# Designing a minibinder against an HK97 gp10 family phage protein

An arginine on one of its strands marks the binding site of this HK97 gp10 family phage protein, with other basic residues nearby. The 63-residue minibinder faces it mainly through helices 2 and 3. All structures and changes in binding described here are computed, not measured.

Target: MTSRSLIEVKGSAQLARSLRKAGASAKDLKAVNRKAAGLVVPAAQGQAPVRSGRLAKTIRAGATQKAGIVRAGRASVPYAGPIHWGWPGRHIKPHPYLADAAKTTEPAWVNLYENEIKRIIEQVQGI

Starting binder: HLSLKEALNLLKRLMKQGIISAEVYDDAADEIKEEFKDGIRLTEADVRERAEFYRMVNKALEQ

Modelled complex:
Amino acid sequence: MTSRSLIEVKGSAQLARSLRKAGASAKDLKAVNRKAAGLVVPAAQGQAPVRSGRLAKTIRAGATQKAGIVRAGRASVPYAGPIHWGWPGRHIKPHPYLADAAKTTEPAWVNLYENEIKRIIEQVQGI
Amino acid sequence: HLSLKEALNLLKRLMKQGIISAEVYDDAADEIKEEFKDGIRLTEADVRERAEFYRMVNKALEQ
């Protein structure tokens, strides 16, 4: 059973190559990844079980150079993974609030990747 | 609970010890800074968990 509560969002490899061809930095790509993950966060908060509201408050965006990260849970809210993936021994059915949020927001964050990459290329190249 | 400076210094020590890379340091530090900005208080164990999380995520994203 995985205790991880995260989902990855990323643009196409072609878009990433276009950024590098234009001379954009790894910091530029990481910033786009973070913005994309940020679009998912409100939707994930809305999908999270609302019993205490504490789980929703732990949902946050992070990023690496290769992907945006949406993660849930902190030490004080250790049940983020079990709720997402389910826990049959405790009769908890899966409620994949991060995956569902990423799926429902996909048109928006795909469009964000395209627009932000275009903007960064224009900025780097002075166009 | 650690101050932001103490948290980032802990991450820097992990990087200098070779436990995490400079890339993992940057990723974990960015999340920690955002958590502090949101008023979240972190223990030393929390900072180490963030380092390990981004170490594992970055490893999983390699070919």
């Amino acid at each position: 059973m995985t205790s991880r509560s995260l989902i990855e969002v990323k643009g196409s490899a072609q878009l990433a190559r276009s950024l590098r061809k234009a001379g954009a930095s790894a910091k530029d790509l990481k910033a786009v990844n973070r913005k994309a993950a940020g679009l998912v966060v409100p939707a994930a908060q809305g999908q999270a079980p609302v019993r205490s509201g504490r789980l929703a408050k732990t949902i946050r965006a992070g990023a690496t150079q290769k992907a945006g990260i949406v993660r849930a849970g902190r030490a004080s809210v250790p049940y983020a993974g079990p709720i997402h993936w389910g826990w049959p021994g405790r009769h908890i059915k899966p409620h994949p609030y991060l995956a569902d949020a990423a799926k429902t927001t996909e048109p928006a964050w795909v469009n964000l990747y395209e627009n932000e990459i275009k903007r960064i290329i224009e900025q780097v190249q002075g166009i | 609970h650690l101050s932001l400076k103490e948290a980032l210094n802990l991450l820097k020590r992990l990087m200098k010890q070779g436990i995490i890379s400079a890339e993992v340091y940057d990723d974990a530090a960015d999340e920690i800074k955002e958590e502090f900005k949101d008023g979240i208080r972190l223990t030393e164990a929390d900072v180490r968990e963030r380092a390990e999380f981004y170490r594992m995520v970055n490893k999983a994203l390699e070919q």

Each variant is built on the running best and compared with it. Substituted residues always belong to the binder.

## E31A/I40P

Glu31, on helix 2, forms salt bridges with target Arg60 and Arg71, and loop residue Ile40 rests against target Arg74. Does predicted binding get worse or better?

Result: Far worse, with no reliable pose. Lost charge pairing or a loop constrained by proline could be responsible.

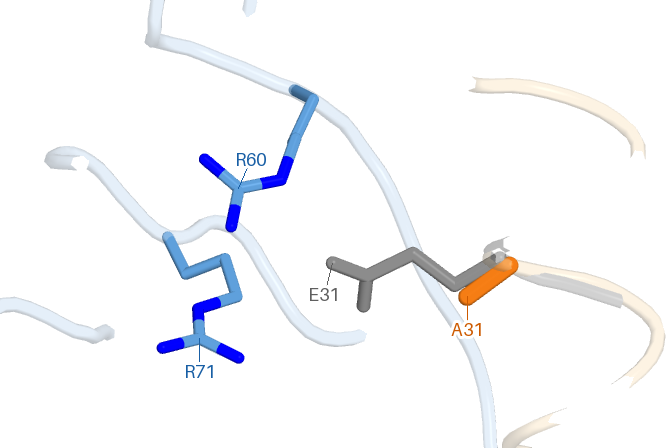
E31A overlaid on the earlier pose near target Arg60 and Arg71, with the old side chain gray, the new one orange and target residues blue. Each close-up shows one of several predicted models, with close polar atoms joined by dashes; the description keeps to bonds found in a majority of the models.

## F53E

Phe53, on helix 3, lies against target Leu6, Ile69 and Arg71. Does F53E compromise predicted binding?

Result: Yes, severely. The binder cannot be placed with confidence. Glutamate may fail to make up for the ring's packing in this setting.

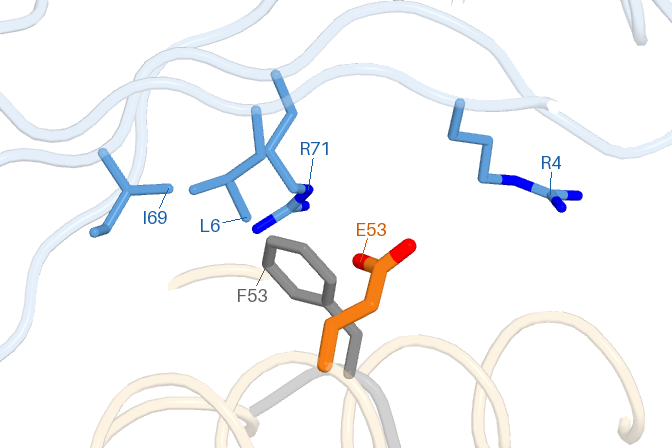
F53E beside target Arg4, Leu6, Ile69 and Arg71.

## D27L/I40E

Asp27, on helix 2, pairs with target Lys30 and touches target Thr64, while Ile40 meets target Arg74. Is the variant expected to gain or lose affinity?

Result: It loses heavily, and its docking is uncertain. Leucine cannot pair with lysine, though the loop substitution may also contribute.

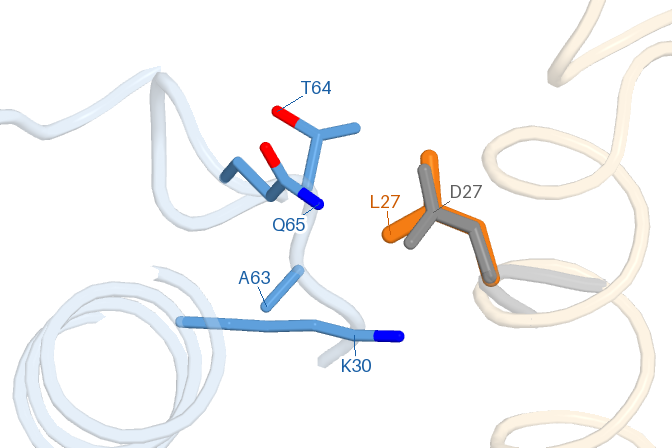
D27L overlaid on the earlier pose near target Lys30, Thr64 and Gln65.

## E23Q/Y54F

Glu23, on helix 2, contacts target Gln65, and Tyr54, on helix 3, contacts target Thr64. Is the predicted effect beneficial, detrimental or neutral?

Result: Strongly detrimental, leaving no dependable pose. Only a charge and a hydroxyl are removed, and the earlier contacts do not explain the loss.

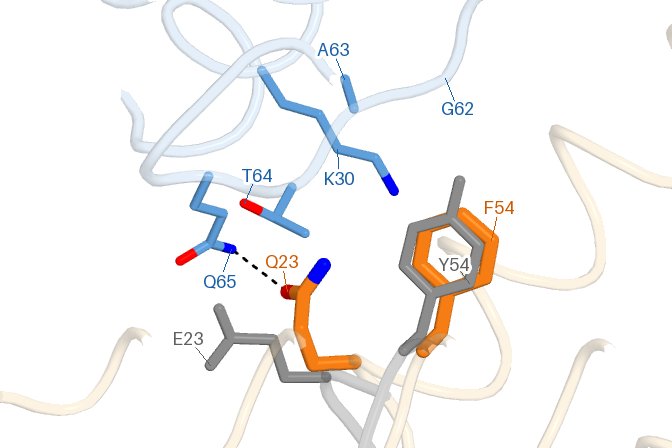
Y54F and E23Q beside target Lys30, Thr64 and Gln65.

## E49L/L61V

On helix 3, Glu49 pairs with target Arg71, and Leu61 sits against target Glu8, Lys66 and Ala67. Does modelled binding worsen or improve?

Result: It worsens greatly, and no convincing complex emerges. Leucine gives up the charge and valine has less reach, so either could matter.

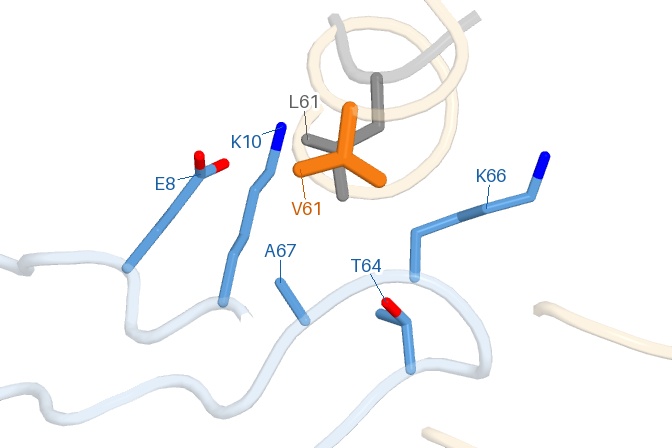
L61V beside target Glu8, Thr64, Lys66 and Ala67.

## D27G/D30G

Both helix 2 aspartates pair with target Lys30. Asp27 also touches target Thr64, and Asp30 pairs with target Arg34. Do glycines compromise predicted binding?

Result: Yes, badly, and the placement is unreliable. They remove the lysine's acidic partners and may also loosen the helix.

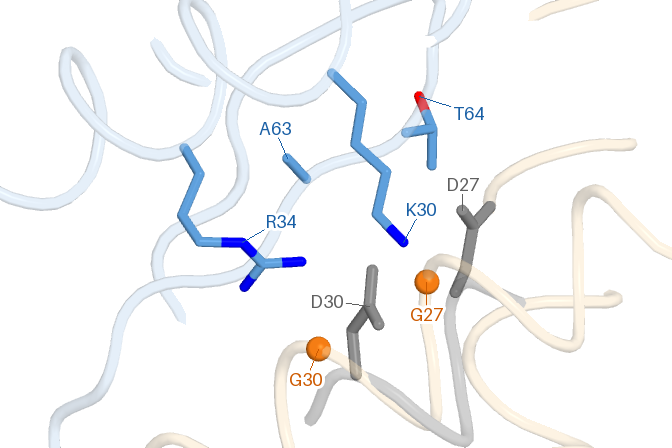
D27G and D30G beside target Lys30, Arg34 and Thr64.

## E31D

Glu31 bridges target Arg60 and Arg71. Does aspartate gain or lose predicted affinity?

Result: Neither; it stays about the same, and the starting design remains the running best. Asp31 keeps target Arg71 and trades Arg60 for Arg34. Binder Glu35 switches from Arg60 to Arg71, while binder Asp38 and Ile40 take up Arg60. Binder Asp30 releases target Arg34, and binder Glu23 leaves target Gln65. Keeping the charge apparently lets the salt bridges rearrange at little cost.

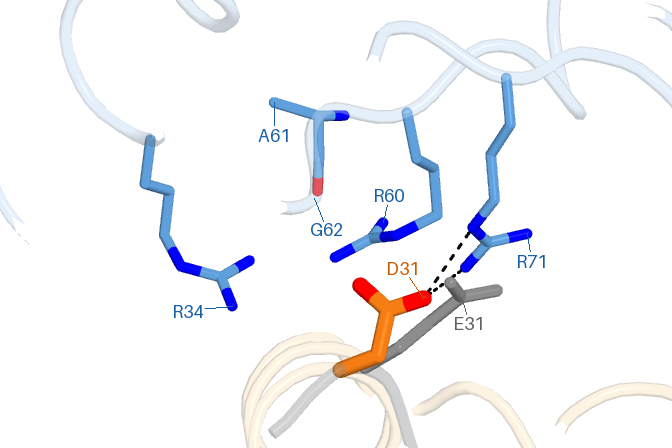
E31D beside target Arg34, Arg60 and Arg71.

## E31Q/F53K

Glu31 pairs with target Arg60 and Arg71, and Phe53 covers target Leu6, Ile69 and Arg71. Which label fits the prediction: beneficial, detrimental or neutral?

Result: Highly detrimental, with no trustworthy pose. Removing an acid and adding a base plausibly both clash with this arginine-rich surface.

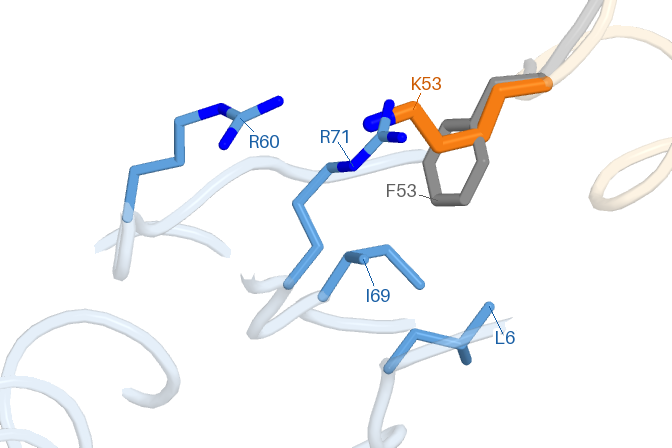
F53K overlaid on the earlier pose near target Leu6, Arg60, Ile69 and Arg71.

## R50H/L61F

Arg50, on helix 3, sits near the like charges of target Arg60, Arg71 and Arg74. Leu61 touches target Glu8, Lys66 and Ala67. Is binding predicted to get worse or better?

Result: Worse, and the docking is doubtful. Histidine should ease repulsion, but either new ring may fit poorly. The contacts do not settle it.

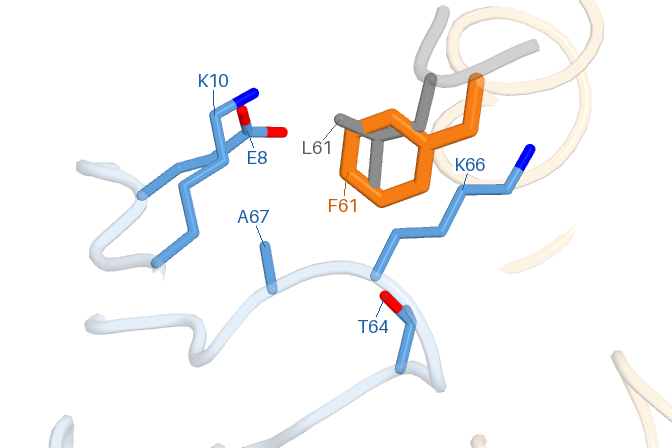
L61F beside target Glu8, Thr64, Lys66 and Ala67.

## E31Q/I40L

Glu31 engages target Arg60 and Arg71, and Ile40 leans on target Arg74. Does this pair compromise computed binding?

Result: Yes, greatly, with no secure placement. Every variant that neutralizes position 31 fares badly, suggesting that its charge matters, although each carries another substitution.

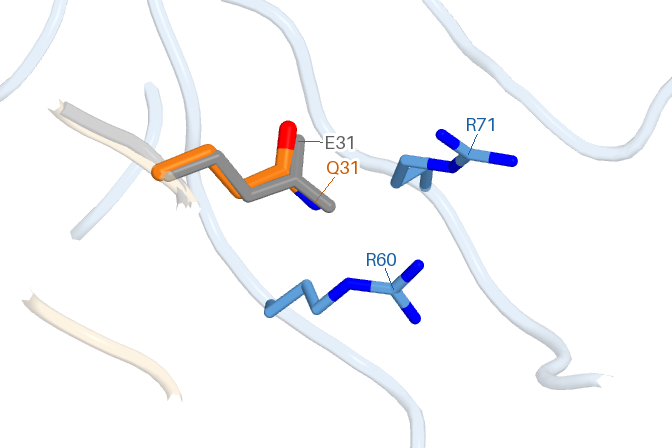
E31Q overlaid on the earlier pose near target Arg60 and Arg71.

## D27T

Asp27 pairs with target Lys30 and rests on target Thr64. Does threonine gain or lose modelled affinity?

Result: It loses a great deal, and the pose is uncertain. This lone substitution points to the lost salt bridge, consistent with the leucine and glycine variants.

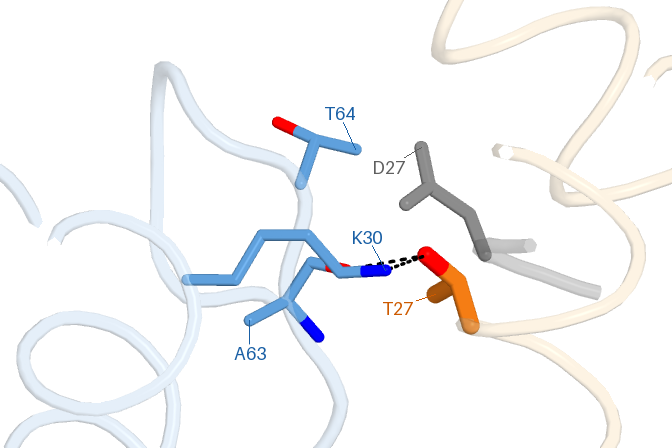
D27T beside target Lys30, Ala63 and Thr64.

## D30G/E62K

Asp30 pairs with target Lys30 and Arg34, while Glu62, on helix 3, only grazes target Lys66. Is the expected effect beneficial, detrimental or neutral?

Result: Detrimental, without a dependable pose. Both substitutions make the binder less negative, which probably suits this basic site poorly.

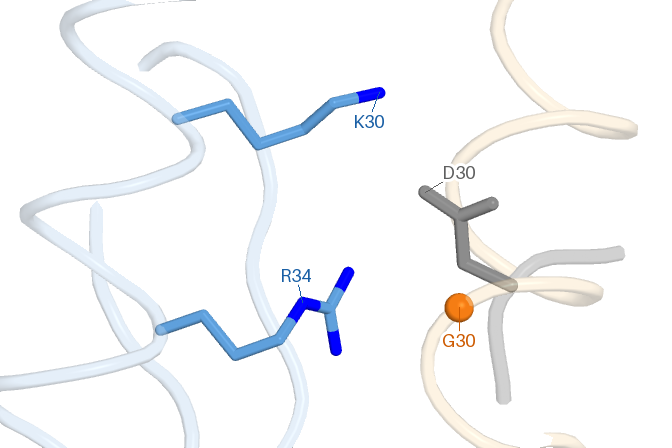
D30G beside target Lys30 and Arg34.

## E35M

Glu35, on helix 2, forms salt bridges with target Arg60 and Arg74. Does methionine make predicted binding worse or better?

Result: Much worse, and no reliable complex appears. Methionine has the reach but no charge, so an acid seems important here.

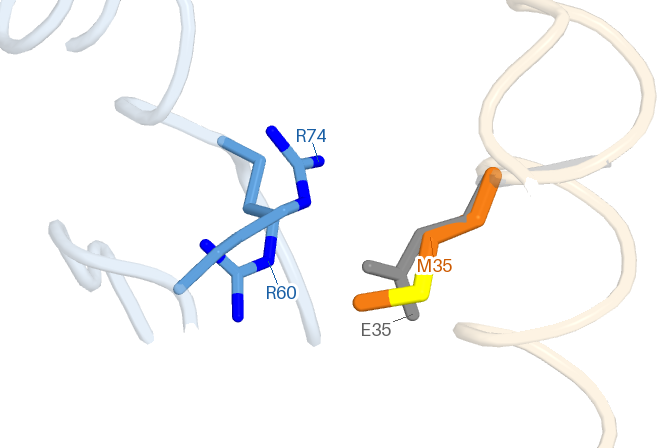
E35M overlaid on the earlier pose near target Arg60 and Arg74.

## L61Y

Leu61 lies against target Glu8, Lys66 and Ala67. Does tyrosine compromise predicted binding?

Result: No, it improves it, and L61Y becomes the running best. Tyr61 hydrogen-bonds to target Glu8 and Thr64 and packs against Thr64 and Lys66. Binder Val57 loses contact with target Ile69, and binder Asn58 draws away from Thr64. The hydroxyl probably suits this polar edge. Valine and phenylalanine lack it, though neither is tried alone.

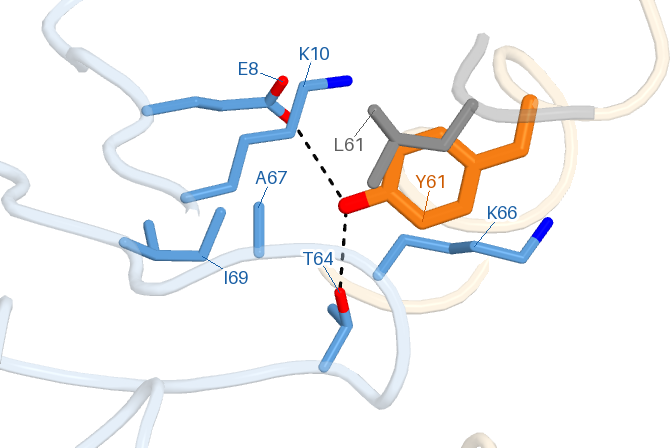
L61Y beside target Glu8, Thr64, Lys66 and Ile69.

## R50N/N58H

In the L61Y design, Arg50 is close to the positive charges of target Arg60 and Arg71, and Asn58, on helix 3, just brushes target Thr64. Does the variant gain or lose predicted affinity?

Result: It gains, and both substitutions are carried forward. Asn50 hydrogen-bonds to target Arg71, and His58 settles against Thr64. Binder Asp30 now packs against target Lys30, while binder Glu23 and Ile40 lose their target contacts. Replacing repulsion with a hydrogen bond plausibly helps, but the credit cannot be divided.

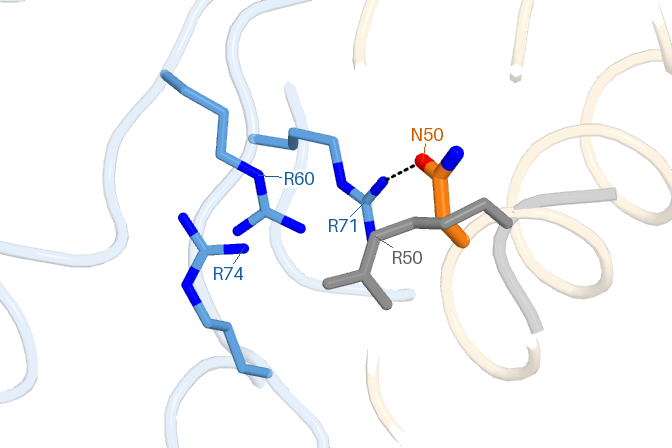
R50N beside target Arg60, Arg71 and Arg74.

## E35D/F53D

In the running best, Glu35 pairs with target Arg60 and Arg74, and Phe53 touches target Arg4, Leu6, Ile69 and Arg71. Is the predicted effect beneficial, detrimental or neutral?

Result: Beneficial, and both substitutions are kept. Asp35 retains only target Arg74, while Asp53 packs against and forms salt bridges with target Arg4 and Arg71. Binder Glu49 moves from Arg71 to Arg4, binder Glu31 packs against Arg71, and binder Asp46 hydrogen-bonds to the backbone of target Ala75. Binder Asp30 loses its packing against target Lys30.

The new charge pairs may outweigh the lost ring. The contrast with F53E could reflect aspartate's shorter reach, the removal of binder Arg50 or the accompanying E35D; no variant separates these.

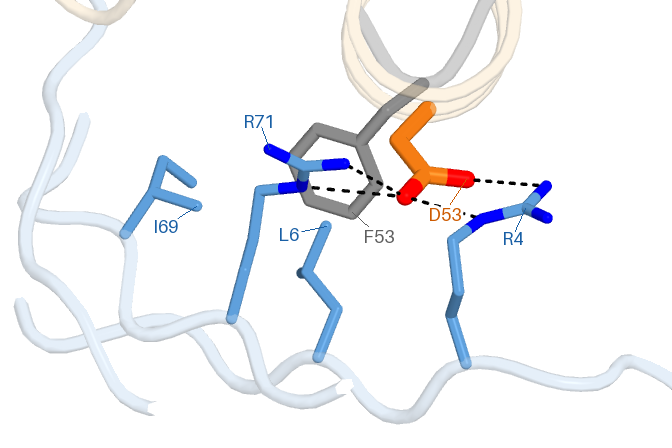
F53D beside target Arg4, Leu6, Ile69 and Arg71.

## The resulting design

The overall best is E35D/R50N/F53D/N58H/L61Y. It has a confidently modelled interface and is predicted to bind far better than the starting design.

Final binder: HLSLKEALNLLKRLMKQGIISAEVYDDAADEIKEDFKDGIRLTEADVRENAEDYRMVHKAYEQ

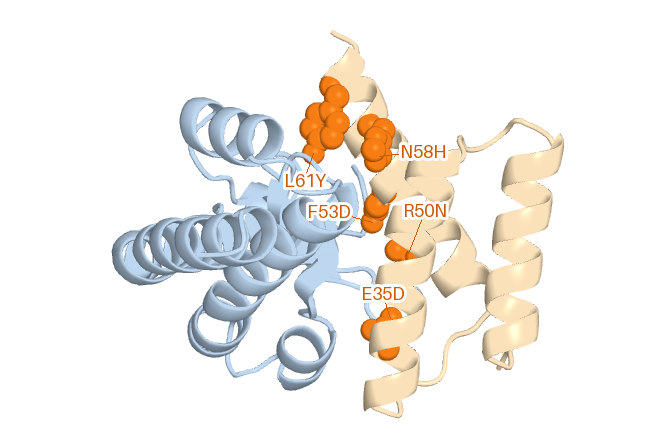
The final complex, with the target pale blue, the binder pale orange and side chains that differ from the start as orange spheres.

## What this target wants

The predictions favor acids along binder helix 2: positions 27 and 30 facing target Lys30, position 31 facing Arg60 and Arg71, and position 35 facing Arg74. Lone substitutions make the clearest case at 27 and 35, and either acid serves at 31.

On helix 3, they favor neutral, polar Asn50 and acidic Asp53 around target Arg71, each supported only as part of a pair. Binder Tyr54 and Val57 supply packing near target Ile69, binder His58 meets target Thr64, and tyrosine at 61 offers hydrogen bonds to target Glu8 and Thr64.

The predictions argue against neutralizing the helix 2 acids, replacing them with glycine, or adding positive charge near the target's arginines. They also caution against treating acids as interchangeable everywhere, since at position 53 the outcome appears to depend on side-chain length or on neighboring residues.